Fitting a helical minibinder to a HIT family protein

The surface this binder covers, on a HIT family protein from Actinomycetes, mixes greasy and charged side chains. One stretch of the target offers isoleucine and valine beside an arginine and a glutamate. Nearby, a helix bearing acidic residues runs into a loop with a tyrosine and a leucine. Everything said here about structure and binding comes from computation, not experiment.

The target sequence is: MTQPCPFCEIVAGRAPATIVREWPEALAIVPLRPVVAGHVLVIPREHVTDFVADPVVSAHTMYCAAELAGDYLAGAMNLITSRGRAATQSVFHLHLHLVPRAEDDGLALPWYSGRRNKHERTAH

The starting design, a 94-residue minibinder, is: SLEEVERYVAKLERLRAQDVRLARKRARAARDEEEKEQALDAIDLILELAENQLRKLRRMVERAGVSEEILERVRKLEEKLERAKEVYRKLRAR

In silico complex, binder last:
């Protein structure tokens, strides 16, 4: 059987999450495995698969993400969402990653691998 | 406007300090230093965002000329934030 959507479970209050902000149509939560301090997911309360499925929901979710991002002390960050398994989407409920960035933080982007001389250190 | 201030006060009165309780539980239950640090970083973020929201609210209040009732509610929110920050500092120091 398919598992219930984990974000729908959080929205319904059936699963726990660390909530950093709420809107009538959206929720901001701390992911279980943040990649950096301050990494947050902004999700619509409505279950839509991705940013294409309902552009109005996507637009409002983006508005909420931008509002939250403006409250961060430091301003450098990526806003990332993915559609489809090939783009690494693993939960099929729209979520926008707010990822604070710092120089040399080692995080990759599609046009930038994040690899530096440090991959030589993982040869063992 | 007074309506906008009232909505914002009510929003902040649903204060995310209660959501910090879950993060504190994770910090206490953490099995290694990495999990503990991640939980404490989440609390720190929640408190930082709350502080910035209260700064925004204070600016709105100064511009709007609000009632004493609203001013007292704002003071209470600020007091709750300061207490939460003190608890956090003690958790981080351990």
């Amino acid at each position: 059987m398919t598992q219930p959507c984990p974000f729908c479970e959080i929205v319904a209050g059936r699963a726990p999450a660390t909530i950093v902000r709420e809107w009538p149509e959206a929720l901001a939560i701390v992911p279980l495995r943040p990649v950096v301090a301050g990494h947050v997911l902004v999700i619509p309360r409505e279950h839509v698969t991705d940013f294409v499925a309902d552009p109005v929901v996507s637009a409002h979710t983006m508005y909420c993400a931008a509002e939250l991002a403006g409250d961060y002390l430091a301003g450098a960050m990526n806003l990332i969402t993915s559609r489809g398994r090939a783009a690494t989407q693993s939960v099929f409920h729209l979520h926008l990653h707010l990822v604070p960035r710092a120089e040399d933080d080692g995080l990759a982007l599609p046009w930038y691998s994040g690899r530096r001389n440090k991959h030589e250190r993982t040869a063992h | 406007s007074l309506e906008e201030v009232e909505r914002y006060v009510a929003k902040l009165e649903r204060l995310r300090a209660q959501d910090v309780r879950l993060a504190r539980k994770r910090a206490r239950a953490a099995r290694d230093e990495e999990e503990k640090e991640q939980a404490l970083d989440a609390i720190d973020l929640i408190l930082e965002l709350a502080e910035n929201q209260l700064r925004k609210l204070r600016r709105m209040v100064e511009r709007a000329g609000v009632s004493e009732e609203i001013l007292e509610r704002v003071r209470k929110l600020e007091e709750k934030l300061e207490r939460a920050k003190e608890v956090y500092r003690k958790l981080r120091a351990r």

At the outset, the binder's second helix forms the interface. Its D41 and A42 rest on target A37 and V30, respectively, while its L45, I46 and L49 cover a patch that includes target V20, L68 and Y72. Binder E48 and N52 hydrogen-bond to the target's backbone. Each round mutates the incumbent, the best design so far, and mutations carry forward only if the variant replaces it.

Round 1 changes A to S at position 23, E to K at position 48 and L to V at position 49. Binder A23 has no steady contact, E48 hydrogen-bonds to the backbone of target L73, and L49 lies against target L68, D71 and Y72. The combination is predicted to be harmful. The model cannot place the variant reliably, and the blame cannot be divided from this round alone.

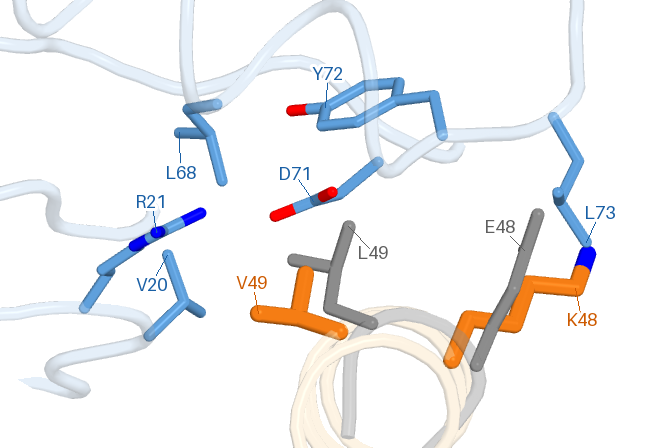
Binder L to V at position 49 and E to K at position 48 are shown near target L68, D71, Y72 and L73, with old side chains gray, new ones orange and target residues blue. Dashes in these pictures mark polar contacts in a single prediction; the text counts only contacts that most of the models share.

Round 2 tries L to V at position 49 alone, altering the contact with target L68, D71 and Y72. Predicted affinity decreases, and no dependable binding arrangement emerges. Valine is shorter and less comfortable in a helix, so it probably fills this spot poorly.

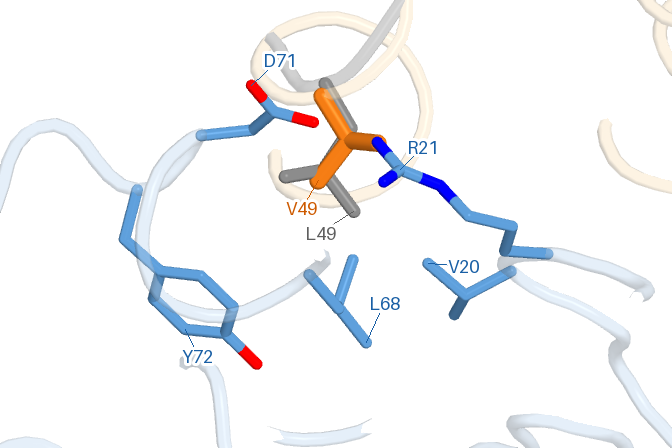
Binder L to V at position 49 is shown with target L68, D71 and Y72.

Round 3 changes R to F at position 16, in the first helix, where the arginine only grazes target R21. The variant comes out behind in the prediction, with its placement uncertain. So faint an original contact does not explain the result.

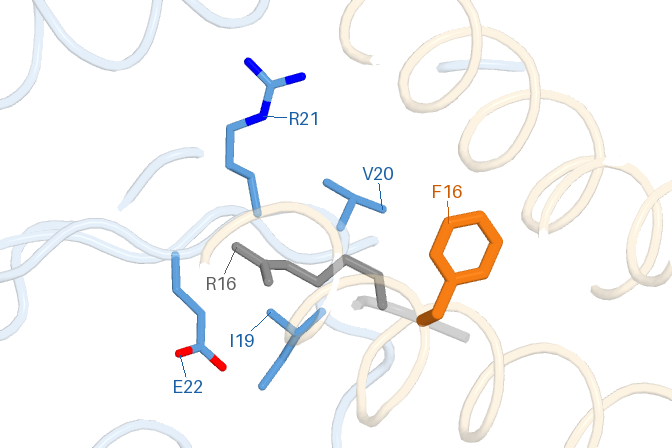
Binder R to F at position 16 is overlaid on the earlier pose, near target R21 and E22.

Round 4 changes I to F at position 46, where the isoleucine sits on target V20. By the model, this design is less likely to bind. It finds no convincing fit, perhaps because a rigid aromatic ring is too bulky for the space against that valine.

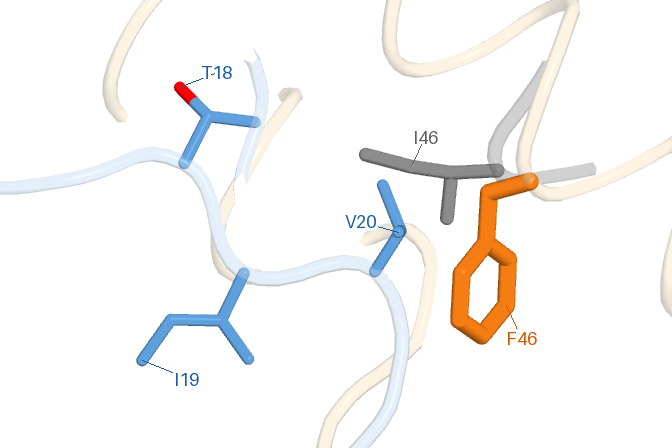
Binder I to F at position 46 appears beside target T18, I19 and V20.

Round 5 combines L to D at position 15, R to L at position 16 and G to E at position 65. Binder R16 brushes target R21, while L15 and the loop residue G65 have no lasting contact. Predicted affinity increases, and this variant becomes the incumbent.

The binder shifts, and its D15 forms a salt bridge with target R21, despite lying near the like-charged target D71. Its L16 and E65 make no steady contact. Elsewhere on the first helix, K11 meets target E67, D19 pairs with target R21, and R26 hydrogen-bonds to the backbone of target A17. Recruiting this helix plausibly explains the gain, though no single mutation can be credited.

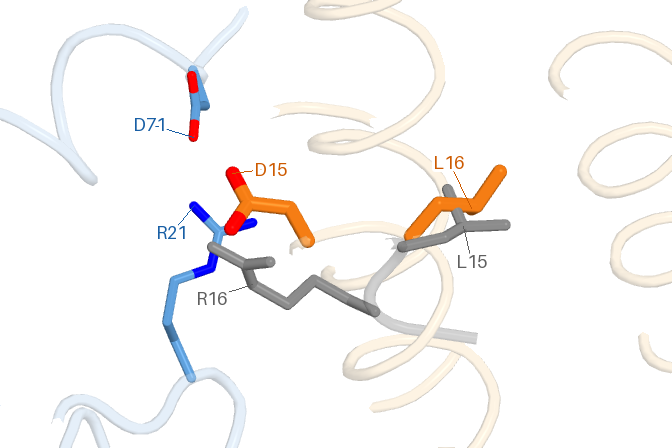
Binder L to D at position 15 and R to L at position 16 appear near target R21 and D71, with the old binder overlaid on the new pose.

Round 6 changes L to V at position 22, R to K at position 26 and N to R at position 52. In the incumbent, L22 covers target I19 and V20, R26 touches target A17 and T18, and N52 engages target D71 and L73. The set is predicted to be very harmful. No reliable complex results, possibly because packing and backbone hydrogen bonds are disturbed together.

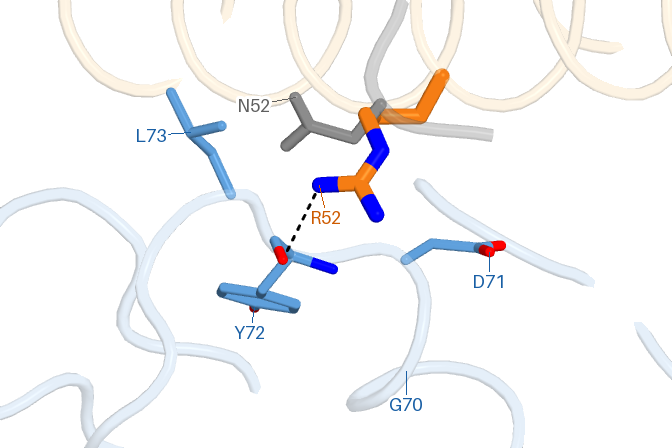
Binder N to R at position 52 is shown with target G70, D71, Y72 and L73.

Round 7 changes Q to H at position 18. The glutamine lies against target E22 and hydrogen-bonds to its backbone. The variant falls behind in the prediction. Binder H18 holds no steady contact, and L22 loses target I19. The ring probably cannot reproduce the reach and geometry of glutamine's amide.

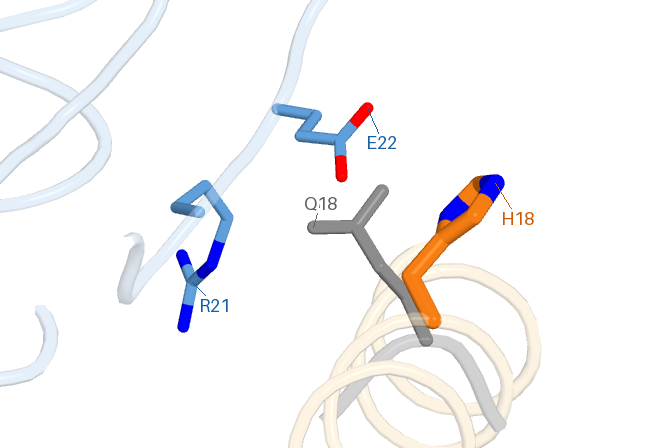
Binder Q to H at position 18 appears beside target R21 and E22.

Round 8 changes L to A at position 22, the residue covering target I19 and V20. Predicted affinity drops. The alanine has no stable contact, and binder Q18 stops packing against target E22. A methyl group seems too small to reach the hydrophobic pair, and binder positions 18 and 22 appear to support each other.

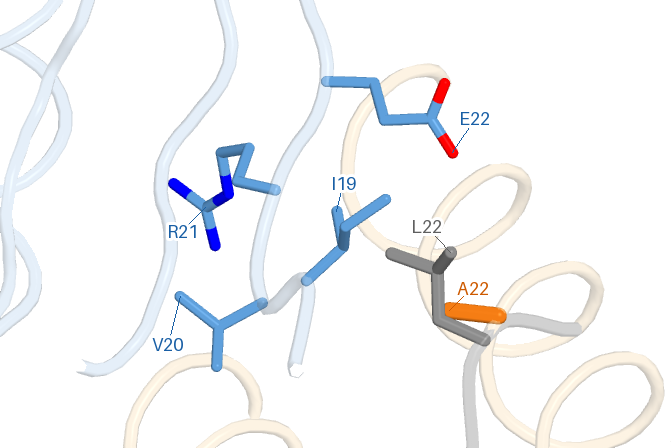
Binder L to A at position 22 is shown with target I19 and V20.

Round 9 changes K to R at position 11. The lysine touches target E67, forms a salt bridge with target D71 and sits near the positive target R21. The mutation is predicted to be harmful. The arginine pairs with target E67 instead, while binder D15 and Q18 lose packing and D19 loses its bridge to target R21. Though the charge is unchanged, switching partners may pull the helix out of position.

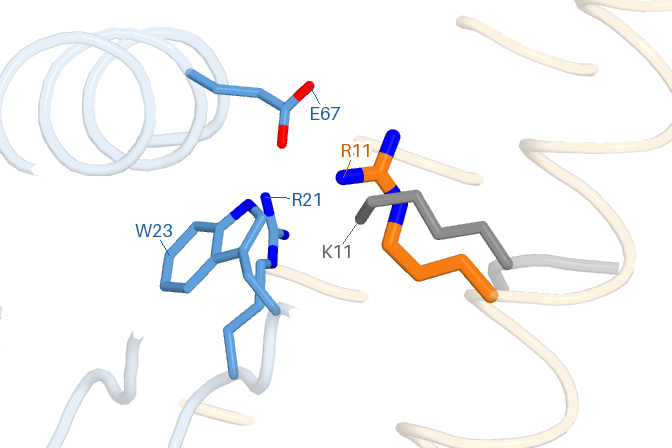
Binder K to R at position 11 appears near target R21, W23 and E67, with the old binder overlaid on the new pose.

Round 10 changes R to E at position 83, a third-helix site with no steady target contact. The variant comes out ahead in the prediction and becomes the incumbent. The glutamate also stays off the target, but binder N52 gains a hydrogen bond to the backbone of target Y72, and D19 loses its salt bridge to target R21. These contacts leave the cause unclear, and it is presumably indirect.

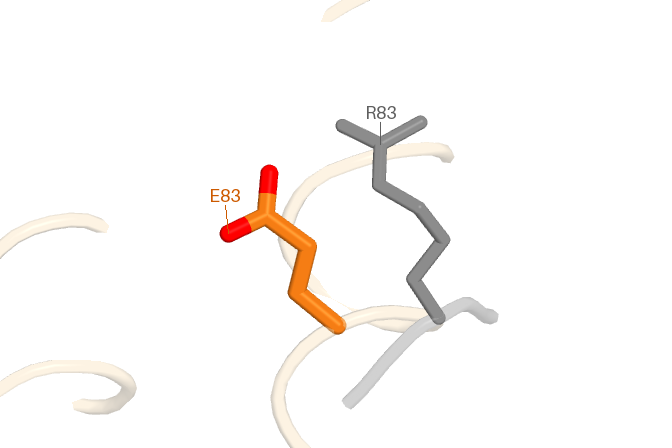
Binder R to E at position 83 is shown with no target residue near enough to draw.

Round 11 changes Q to K at position 18, where glutamine now touches target R21 and E22 and keeps its backbone hydrogen bond. Predicted affinity decreases sharply, and the model finds no trustworthy placement. Losing the amide probably matters, and a positive charge beside target R21 may add repulsion.

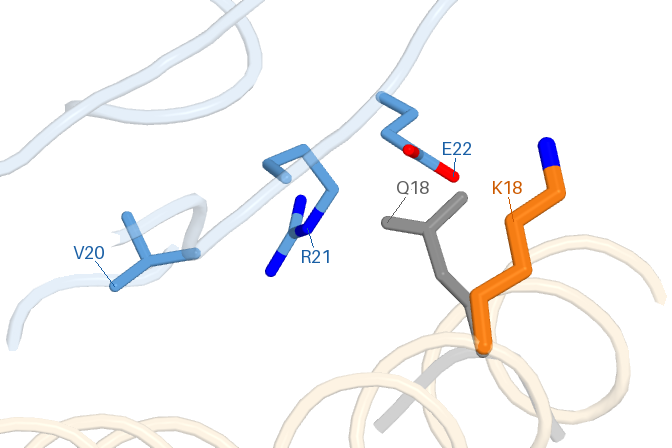
Binder Q to K at position 18 is overlaid on the earlier pose, near target V20, R21 and E22.

Round 12 changes R to I at position 26. The arginine hydrogen-bonds to the backbone of target A17 and leans on target T18. By the model, the variant is far more likely to bind, and it takes over as incumbent. Isoleucine keeps the T18 contact without the hydrogen bond, and binder L45 loses a contact with target V20. A compact hydrophobic group may settle against threonine more cheaply than a flexible, charged one, though the contacts alone do not explain so large a gain.

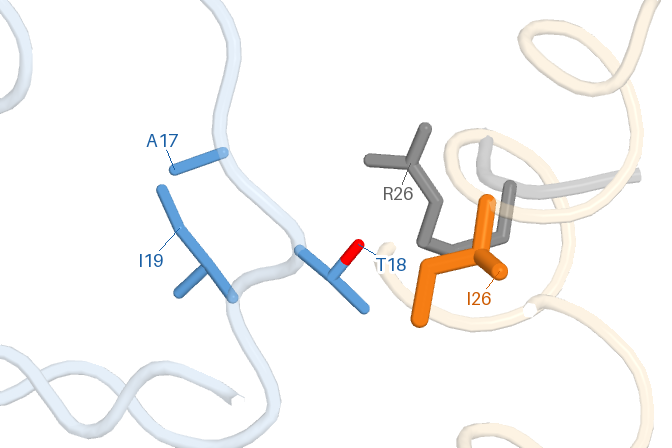
Binder R to I at position 26 appears beside target A17, T18 and I19.

Round 13 changes L to Y at position 22, L to T at position 49 and Q to Y at position 53. Binder L22 covers target I19 and V20, L49 rests on target D71 and Y72, and Q53 hydrogen-bonds to target D71. The variant lands far behind in the prediction, with no clear docking position. The tyrosines may crowd the interface while threonine underfills it, but their effects cannot be separated.

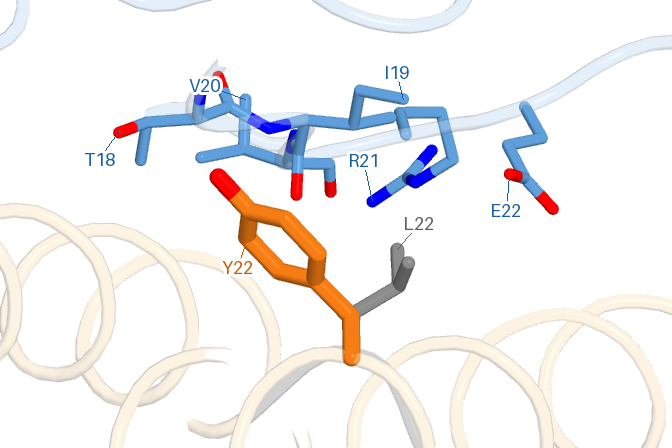
Binder L to Y at position 22 is overlaid on the earlier pose, near target I19 and V20.

Round 14 changes Q to D at position 18, L to D at position 22 and Q to H at position 53. The old residues touch target R21 and E22, target I19 and V20, and target D71, respectively. Predicted affinity falls steeply, and the binder cannot be placed with confidence. Plausible contributors are a charge facing hydrophobic residues and another beside the acidic target E22.

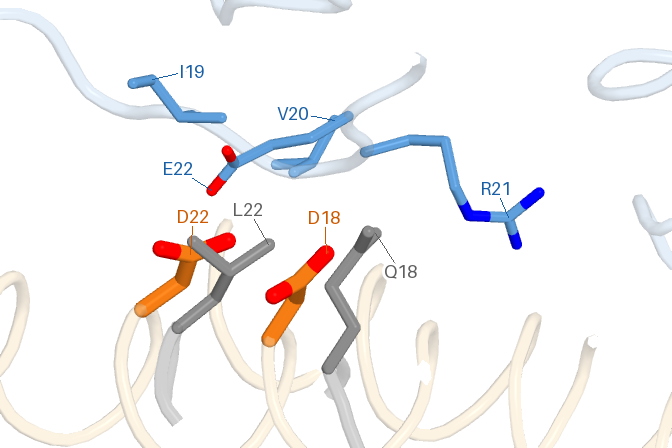
Binder L to D at position 22 and Q to D at position 18 are shown with target I19, V20, R21 and E22.

Round 15 changes Q to E at position 18, again the residue touching target R21 and bonded to the backbone of target E22. This is predicted to be harmful. Those contacts vanish, leaving a negative charge near target E22. Glutamate has glutamine's shape but cannot donate its hydrogen bond, which, along with repulsion, likely explains the loss.

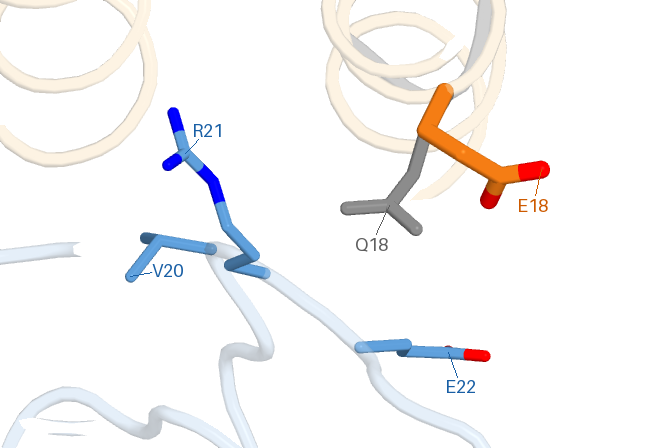
Binder Q to E at position 18 appears beside target V20, R21 and E22.

Round 16 changes D to R at position 15, L to F at position 45 and L to F at position 49. Binder D15 pairs with target R21, L45 touches target G38 and Y72, and L49 touches target D71 and Y72. The model makes this variant much less likely to bind.

Binder R15 forms salt bridges with target E67 and D71 but presses against the like-charged target R21, and binder K11 moves its bridge from target D71 to E67. Binder F45 trades target Y72 for A37, while F49 adds target L68. Repulsion or awkward aromatic packing may outweigh the new contacts.

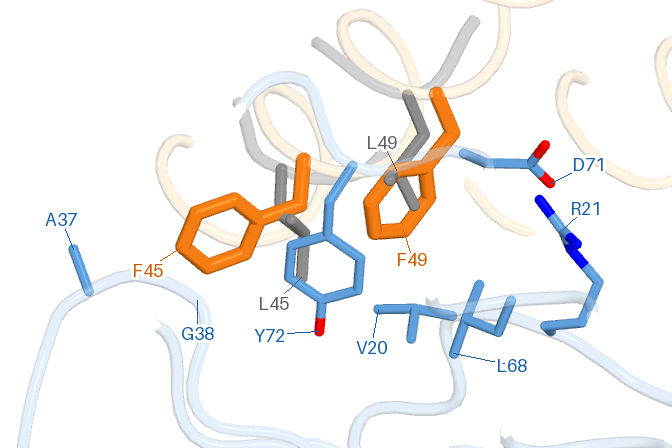
Binder L to F at positions 45 and 49 is shown with target A37, G38, L68, D71 and Y72.

The best design overall is the incumbent from round 12, far ahead of the start in the prediction. It carries L to D at position 15, R to L at position 16, R to I at position 26, G to E at position 65 and R to E at position 83.

Its sequence is: SLEEVERYVAKLERDLAQDVRLARKIARAARDEEEKEQALDAIDLILELAENQLRKLRRMVERAEVSEEILERVRKLEEKLEEAKEVYRKLRAR

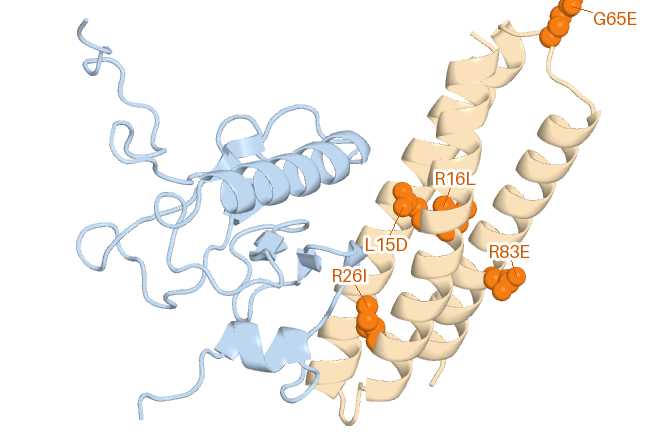
The whole final complex has the target in pale blue and the binder in pale orange, with side chains that differ from the start as orange spheres.

Against this target, the predictions favor a binder that engages with two helices. On the first, K11, D15 and the binder's own R21 supply opposite charges to target D71, R21 and E22, respectively. Position 18 favors glutamine, whose neutral amide reaches the backbone of target E22. Leucine at 22 covers target I19 and V20, and isoleucine at 26 suits target T18. On the second helix, aliphatic L45, I46 and L49 cover the patch around target V20 and Y72, while the amides of N52 and Q53 hydrogen-bond around target D71.

The predictions disfavor smaller side chains at binder positions 22 and 49, phenylalanine at 16 or 46, arginine at 11, and histidine, lysine or glutamate at 18. Overall, they favor medium-sized hydrophobic residues in the middle of the interface, bordered by well-placed amides and complementary charges.